The challenge at this site is to grip a surface that mixes charges with a little nonpolar area. The target, an Lrp/AsnC family transcriptional regulator from a Chloroflexota bacterium, presents lysines, acidic side chains, a histidine and exposed backbone across helices, strands and loops. An antibody Fv must make contacts here that repay the cost of displacing water.

Target: MCWLEGVGRGRKVHMRAYVLVGTQGDARQVVQKIRALKGVKEADAVWGPSDVIALVEVDSWQELSDLVAGHMRAIAGVTSTDTRIVL

Starting Fv: VH: QVQLVQSGAEVKKPGASVKVSCKASGYTFTSYDMHWVRQAPGQGLEYMGWINPYNGDTNYAQKFQGRVTMTRDTSISTVYMEVRRLRSDDTAVYYCATEYNEGHVWGQGTLVTVSS VL: DIVMTQSPSSLSASVGDRVTITCRASQNINKDLHWYQHEPGKAPKLLIYAATTLQGGVTSRFSGSGSGTDFTLTISTLQPEDFATYYCLQDLIRPWTFGGGTKVDIK

The two are predicted to dock like this:
């Protein structure tokens, strides 16, 4: 269950999101590195406009930002991320 | 209250297998990975691997690859960890720990003694 | 794997002393570092999570500081019940990695 309050960082809010990941090079190697990150529930290399789709579950907006912007984007071979938060 | 309750202590002979259970309560079991860590007498904490209870995927530390199997039963919110072909140096306290909460919640530990 | 270098490996201290324990991560782990108090054969007891946040029910004699790669656990006024082994844990990237531990002994 996702609890959303419009106030303050640091409150625990369970969230699910799909992250569409663009890659260069071997997407399967990128998938393995994504799967190693805390908060990643699934990640698969896929055919289509995105090279990887990841499902993430995190407990705060800060955690989501750190996971996607801080860690996923830092993986060698990741060129883009597009985060779709589940309502 | 978030709680992990592990199965009781075991005494095994070398060559046998042991299966330790870890029952979770107080949170959404499938949303958080479960980790296994052990401590042998006189040693530090040793990481064994993790299971994703959402889809059953596992990843084992290289030392344990081929000897350890982790499974889960989502209907009773329980993870199982099995060590096969036990050796005397597998004597340890085995802990499960959930990723729930930022500092995690740990089970009480299960002593596994391997002796002839 | 992320290597956690914890120091010192042991120390002797008297009741009332200020004790400082450090962990260094081999790469940036943001604030995904946790401090535990541990006696062998018992479950690790969480003291500090997310580098700086005191766990509920833990005495305020314990404090944590740092982010990125350098982290510190401080016990402001050591008490008899604080003689134990302390571990840091990083959980940002699997596998989880622990510091080597710091045994705090009575002087």
């Amino acid at each position: 269950m996702c609890w959303l309050e419009g106030v303050g960082r640091g409150r625990k809010v369970h969230m699910r999101a799909y992250v569409l990941v663009g890659t260069q090079g071997d997407a399967r190697q990128v998938v393995q590195k994504i799967r190693a990150l805390k908060g990643v529930k699934e990640a698969d290399a896929v055919w289509g406009p995105s090279d990887v789709i990841a499902l993430v579950e995190v407990d705060s907006w800060q955690e989501l930002s750190d996971l996607v912007a801080g860690h996923m984007r830092a993986i060698a071979g990741v060129t883009s991320t597009d985060t779709r938060i589940v309502l | 209250q978030v709680q992990l309750v592990q199965s009781g202590a075991e005494v095994k002979k070398p060559g046998a297998s042991v299966k330790v259970s870890c029952k979770a309560s107080g949170y959404t079991f499938t949303s958080y990975d479960m980790h296994w860590v052990r401590q042998a007498p006189g040693q530090g904490l040793e990481y064994m691997g993790w299971i994703n209870p959402y889809n059953g995927d596992t990843n084992y530390a290289q030392k344990f690859q081929g000897r350890v199997t982790m499974t889960r039963d989502t209907s009773i919110s329980t993870v199982y960890m099995e060590v096969r072909r036990l050796r005397s140096d597998d004597t340890a306290v085995y802990y499960c720990a959930t990723e729930y909460n930022e500092g995690h919640v740990w089970g009480q530990g299960t002593l596994v003694t391997v002796s002839s | 794997d992320i290597v956690m270098t914890q120091s010192p490996s042991s120390l002797s201290a008297s009741v009332g002393d200020r004790v400082t324990i450090t962990c260094r991560a081999s790469q940036n782990i943001n604030k995904d570092l946790h401090w535990y108090q541990h006696e062998p054969g018992k479950a690790p007891k969480l003291l500090i999570y997310a580098a700086t946040t005191l766990q509920g029910g833990v005495t305020s004699r314990f404090s944590g500081s740092g982010s990125g790669t350098d982290f510190t656990l401080t016990i402001s006024t050591l008490q008899p019940e604080d003689f134990a082994t302390y571990y840091c844990l990083q959980d940002l990237i699997r596998p989880w990695t622990f510091g080597g531990g710091t045994k705090v002994d009575i002087k």

Every structure and binding outcome here is computed, and none has been measured. Residues are numbered sequentially along each chain, and antibody residues are labelled heavy or light.

At the start, the heavy chain gathers around the strand bearing target Lys41, while the light chain meets the target's Lys38 loop and the helix bearing His71. This design is the first running best.

## Round 1: heavy 33

Serine in place of heavy Asp33, in CDR-H1, is predicted to bind worse. The aspartate forms a salt bridge with target Lys41, which a short, neutral serine cannot replace. The variant has no reliable pose, so the lost charge pair is only a likely cause. Asp33 stays.

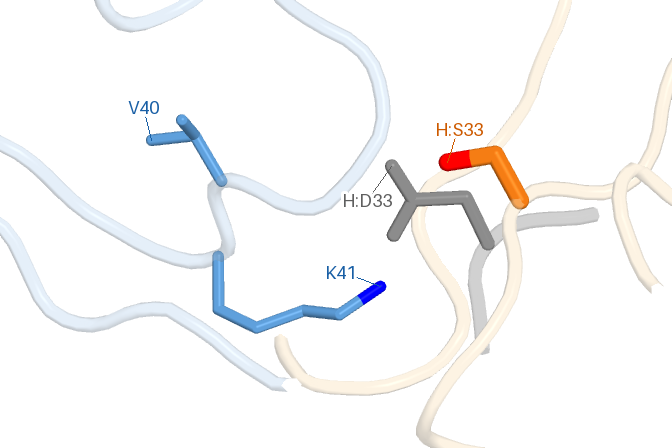
Serine in place of heavy Asp33 near target Val40 and Lys41, with the old side chain gray, the new orange and target residues blue. These views use one predicted model apiece and draw its polar contacts as dashes; the description keeps to bonds found in a majority of the models.

## Round 2: heavy 100

With threonine in place of heavy Tyr100, in CDR-H3, predicted binding is essentially unchanged. The tyrosine rests against target Lys12, whereas threonine makes no lasting contact. Heavy Tyr54 picks up packing on target Lys41, which may compensate. The mutation is not kept.

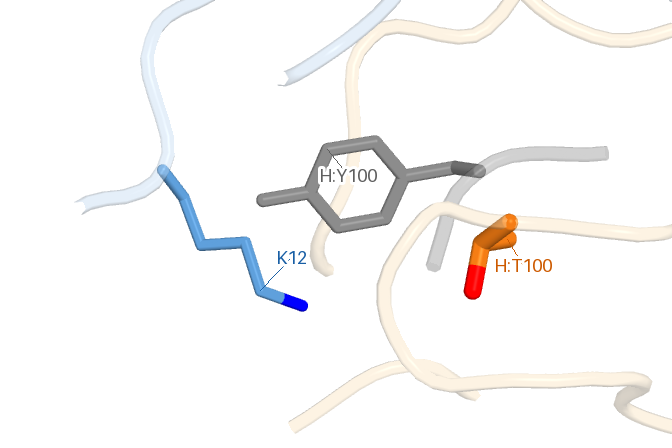
Threonine in place of heavy Tyr100, with target Lys12.

## Round 3: light 28 and 91

Tyrosine in place of light Asn28 and tryptophan in place of light Asp91 together leave predicted binding about the same. Neither residue at 28, in CDR-L1, engages the target steadily. In CDR-L3, tryptophan retains the aspartate's packing on target Lys38 but gives up its salt bridge, and light Asn30 loses its hydrogen bond to target His71. A broad ring against the lysine may offset these losses. Neither mutation is kept.

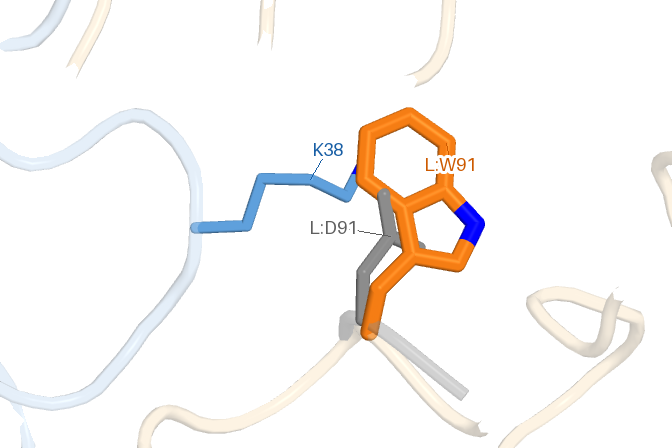
Tryptophan in place of light Asp91, with target Lys38.

## Round 4: heavy 102 and light 94

Aspartate in place of heavy Glu102, together with lysine in place of light Arg94, gives a predicted gain. Both preserve charge while trimming the side chain. The CDR-H3 acid still lies near the like charge of target Glu63, and the CDR-L3 lysine keeps the packing and backbone hydrogen bond with target Ala36. These contacts do not explain the gain, and neither mutation can be credited alone. The pair enters the running best.

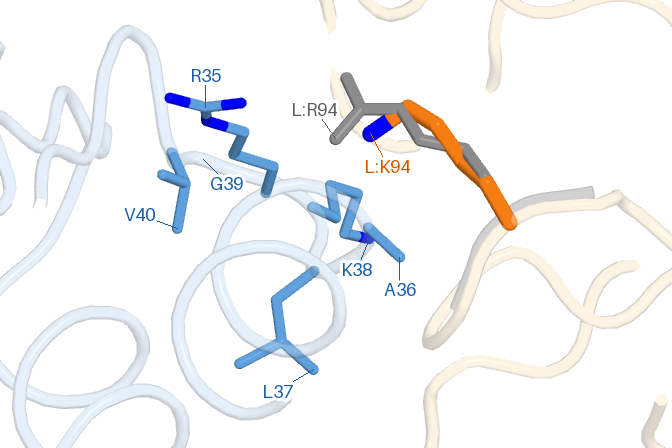
Lysine in place of light Arg94, with target Arg35 through Val40.

## Round 5: light 94

Phenylalanine in place of light Lys94 is predicted to bind far worse. Lysine lies against target Ala36 while their backbones hydrogen-bond; the variant yields no dependable pose. A rigid ring may fit poorly where flexible, basic arginine and lysine both serve. Lys94 remains.

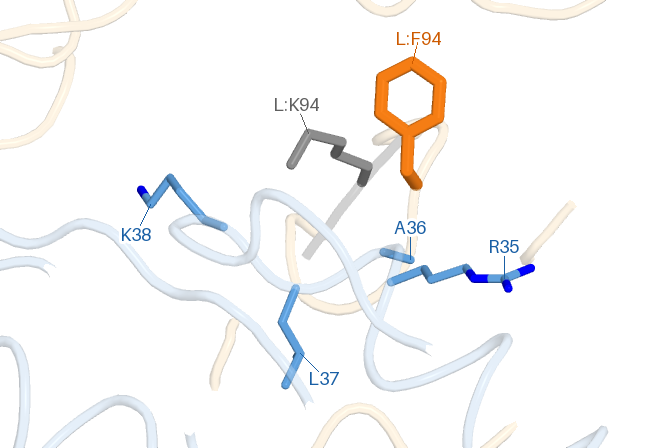
Phenylalanine in place of light Lys94, with target Arg35 through Lys38.

## Round 6: light 30

Leucine in place of light Asn30, in CDR-L1, is computed to be unfavorable. A hydrogen bond to target His71 becomes nonpolar packing, and heavy Glu99 gains packing on target Lys38. The new contacts apparently do not repay the lost polar one, so Asn30 stays.

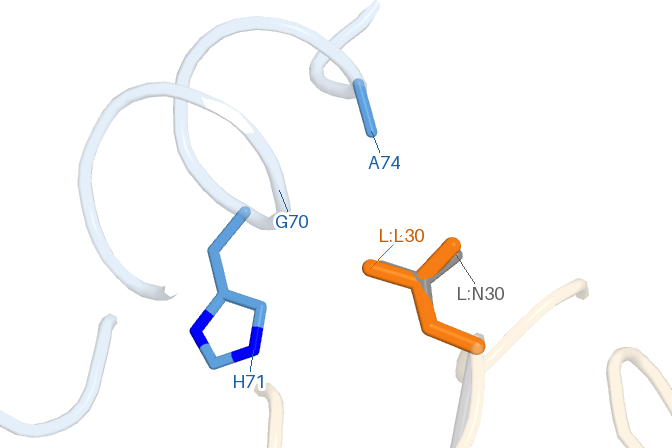
Leucine in place of light Asn30 near target Gly70, His71 and Ala74, with the old binder overlaid on the new pose.

## Round 7: light 32

Lysine in place of light Asp32, also in CDR-L1, brings a large predicted loss. The aspartate pairs with target Lys38, so reversing its charge plausibly turns attraction into repulsion, though no trustworthy pose emerges to show this. The running best stands.

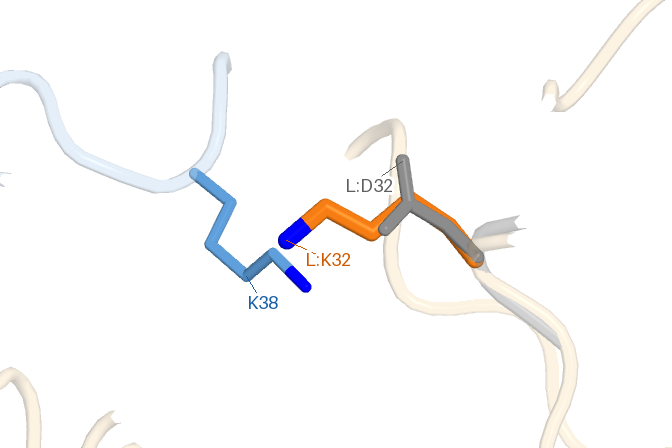
Lysine in place of light Asp32 near target Lys38, with the variant overlaid on the earlier pose.

## Round 8: heavy 99 and light 91

With proline in place of heavy Glu99 and asparagine in place of light Asp91, predicted binding is sharply reduced. Glu99, in CDR-H3, only grazes target Lys38 and Gly39, while Asp91 packs and forms a salt bridge with Lys38. The variant's pose is uncertain. Two acids disappear near that lysine, and proline may distort the loop, but the effects cannot be separated. Both mutations are dropped.

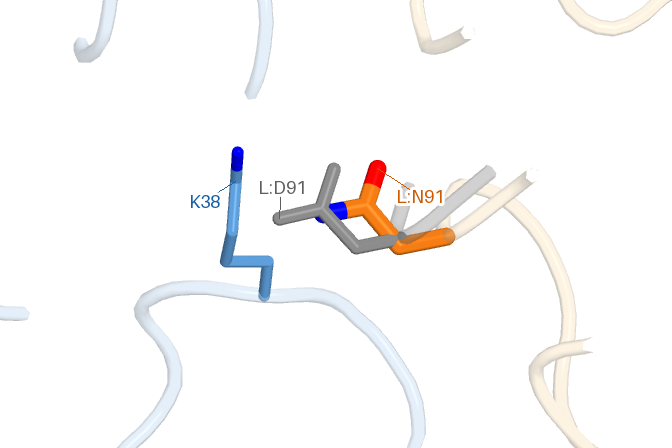
Asparagine in place of light Asp91 near target Lys38, with the variant overlaid on the earlier pose.

## Round 9: light 92

Phenylalanine in place of light Leu92, in CDR-L3, is predicted to bind far better. Both residues pack on target His71, but a flat aromatic ring may suit the imidazole more closely.

The surroundings also rearrange. Position 92 loses its backbone hydrogen bond to target Lys38, while heavy Glu99 and Asn101 gain backbone hydrogen bonds to that lysine and Glu99 packs on it. The salt bridges of heavy Asp33 and light Asp32 disappear, as does the bond from light Asn30 to His71. The gain may therefore reflect a better overall fit. Phe92 joins the running best.

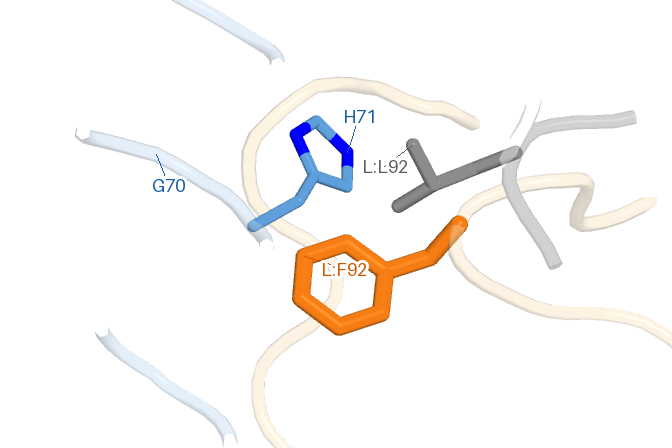
Phenylalanine in place of light Leu92, with target Gly70 and His71.

## Round 10: heavy 54

Isoleucine in place of heavy Tyr54, in CDR-H2, is computed to be strongly unfavorable. Tyrosine spans Lys41, Glu42 and Leu55 on the target's strands, whereas isoleucine reaches only Lys41. Heavy Asp33 and light Asp91 regain salt bridges, but CDR-H3 loses its backbone bonds to target Lys38 and its packing on target Arg9. The ring's reach seems to matter, and Tyr54 stays.

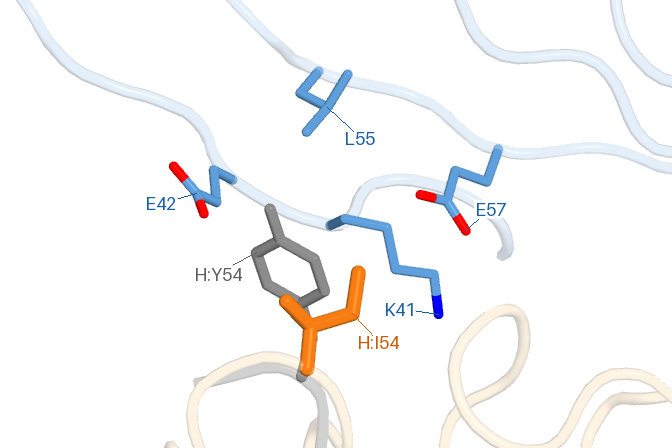
Isoleucine in place of heavy Tyr54, with target Lys41, Glu42, Leu55 and Glu57.

## Round 11: heavy 54

Glycine in place of heavy Tyr54 produces a large predicted loss. With no side chain, the position has no stable contact with the target. Together with isoleucine, this suggests that the strand surface needs broad coverage. The tyrosine is retained.

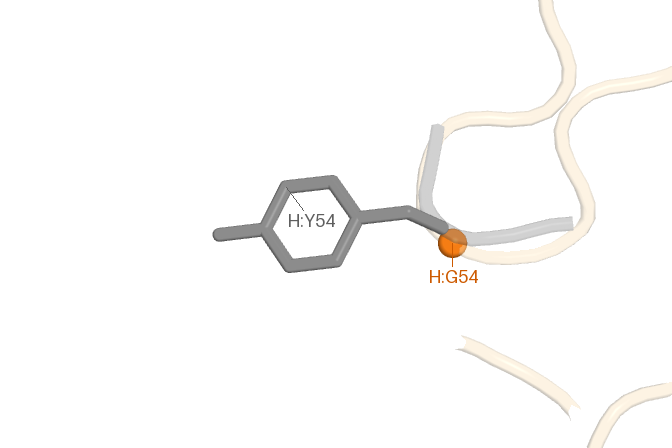
Glycine in place of heavy Tyr54, with the old binder overlaid on the new pose and no target residue close enough to draw.

## Round 12: heavy 52

Aspartate in place of heavy Asn52, in CDR-H2, is predicted to bind worse. Asparagine hydrogen-bonds to the backbone of target Lys41; aspartate instead pairs with target Arg35, and the pose shifts.

Heavy Asp33 also pairs with Arg35, heavy Asp102 pairs with target Lys12, and light Asp32 packs on target Lys38. However, heavy Ser31 and Tyr32 lose their hydrogen bonds to target Glu57 and Asp59, and heavy Tyr54 leaves Lys41. The new salt bridges apparently cannot make up for the disrupted fit. Asn52 remains.

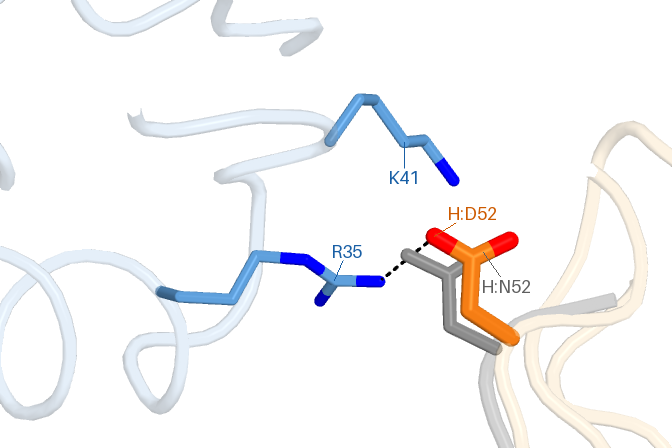
Aspartate in place of heavy Asn52 near target Arg35 and Lys41, with the old binder overlaid on the new pose.

## Round 13: heavy 101

With aspartate in place of heavy Asn101, in CDR-H3, predicted binding is improved. The backbone hydrogen bond to target Lys38 persists, so direct contacts do not account for the gain. The added negative charge may suit nearby target Arg9, Lys12 and Lys38. Asp101 is carried forward.

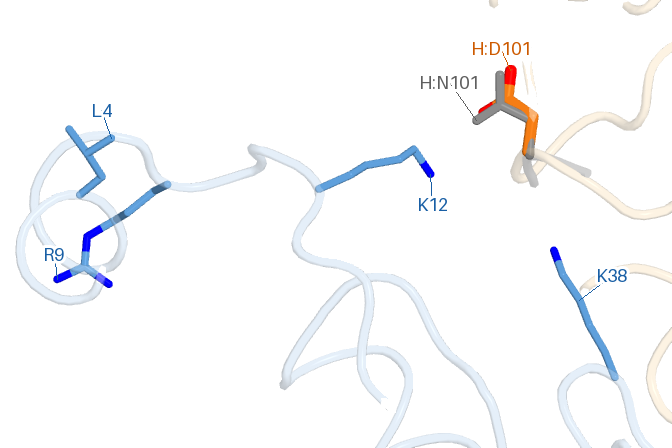
Aspartate in place of heavy Asn101, with target Leu4, Arg9, Lys12 and Lys38.

## Round 14: light 30

Aspartate in place of light Asn30 is predicted to bind much worse. The asparagine now hydrogen-bonds to the backbone of target Gly70, while aspartate merely brushes His71. Like leucine earlier, aspartate lacks a side-chain hydrogen-bond donor, which may explain both losses. Asn30 is kept.

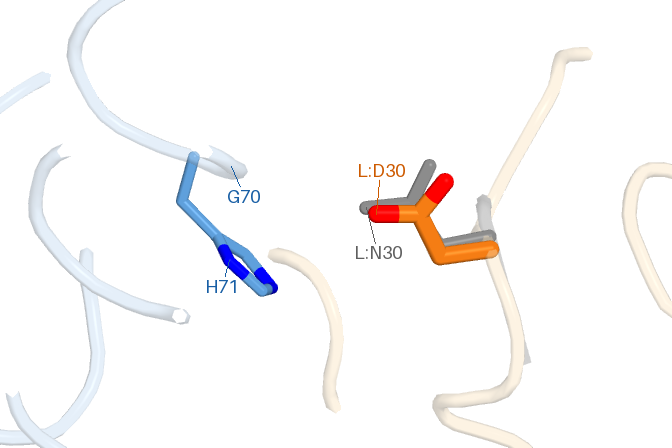
Aspartate in place of light Asn30, with target Gly70 and His71.

## Round 15: light 32

Leucine in place of light Asp32 greatly reduces predicted binding. By now the aspartate hydrogen-bonds to target His71, which leucine scarcely reaches. Light Asn30 also loses its bond to target Gly70, and light Ile93 its packing on target Lys33. The acid seems to help seat both loops, and it stays.

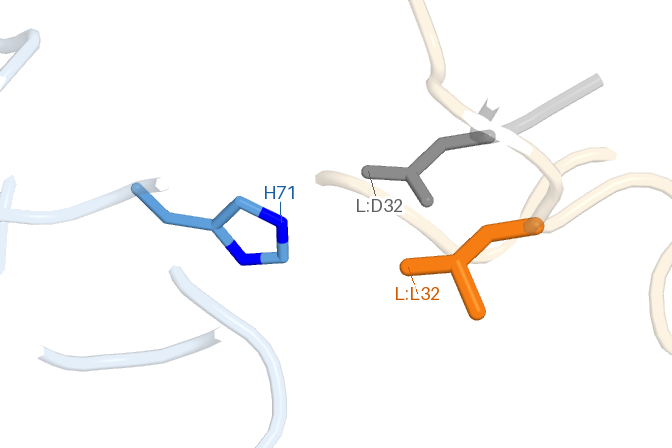
Leucine in place of light Asp32, with target His71.

## Round 16: light 93

Glutamate in place of light Ile93, in CDR-L3, is computed to be highly unfavorable. Isoleucine packs on target Lys33, Ala36 and Leu37; glutamate trades this for a salt bridge with Lys33. An exposed charge pair is probably worth less than the nonpolar contact it replaces. Ile93 remains.

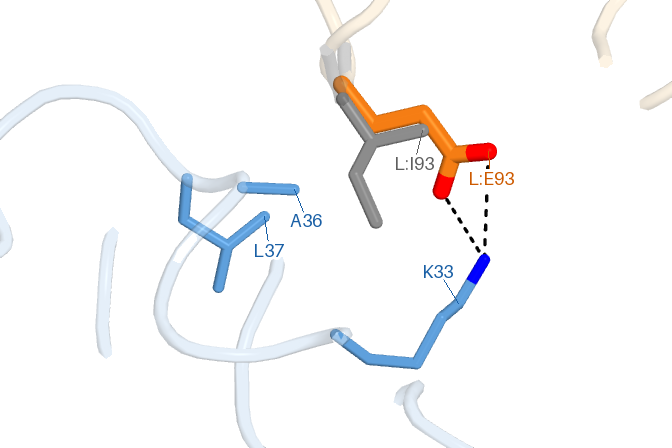
Glutamate in place of light Ile93, with target Lys33, Ala36 and Leu37.

## What the predictions favor

The best design overall comes from round 13 and carries heavy Asp101 and Asp102 with light Phe92 and Lys94. It is predicted to bind far better than the start, and its interface is modelled with confidence.

Final Fv: VH: QVQLVQSGAEVKKPGASVKVSCKASGYTFTSYDMHWVRQAPGQGLEYMGWINPYNGDTNYAQKFQGRVTMTRDTSISTVYMEVRRLRSDDTAVYYCATEYDDGHVWGQGTLVTVSS VL: DIVMTQSPSSLSASVGDRVTITCRASQNINKDLHWYQHEPGKAPKLLIYAATTLQGGVTSRFSGSGSGTDFTLTISTLQPEDFATYYCLQDFIKPWTFGGGTKVDIK

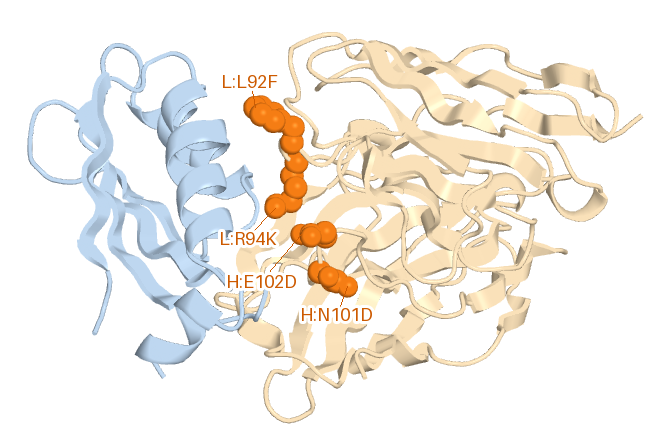
The final complex, with the target pale blue, the binder pale orange and the changed side chains as orange spheres.

On the heavy chain, the predictions favor a broad aromatic at 54 over the target's strands, a neutral amide at 52 for the backbone of target Lys41, and an acid at 33, whose salt bridge to that lysine is present again in the final model. Heavy Ser31 and Tyr32 add hydrogen bonds to target Glu57 and Asp59, while acidic CDR-H3 holds target Lys38 through the backbones of Glu99 and Asp101.

On the light chain, they favor an aromatic at 92 against target His71, with an amide at 30 and an acid at 32 bonding to the same helix. Position 93 suits a nonpolar side chain beside target Ala36 and Leu37, and 94 a flexible, basic one.

The models argue against shrinking heavy Tyr54, putting a ring at light 94, adding positive charge beside target Lys38, and buying salt bridges at the expense of packing or hydrogen bonds to the target's backbone.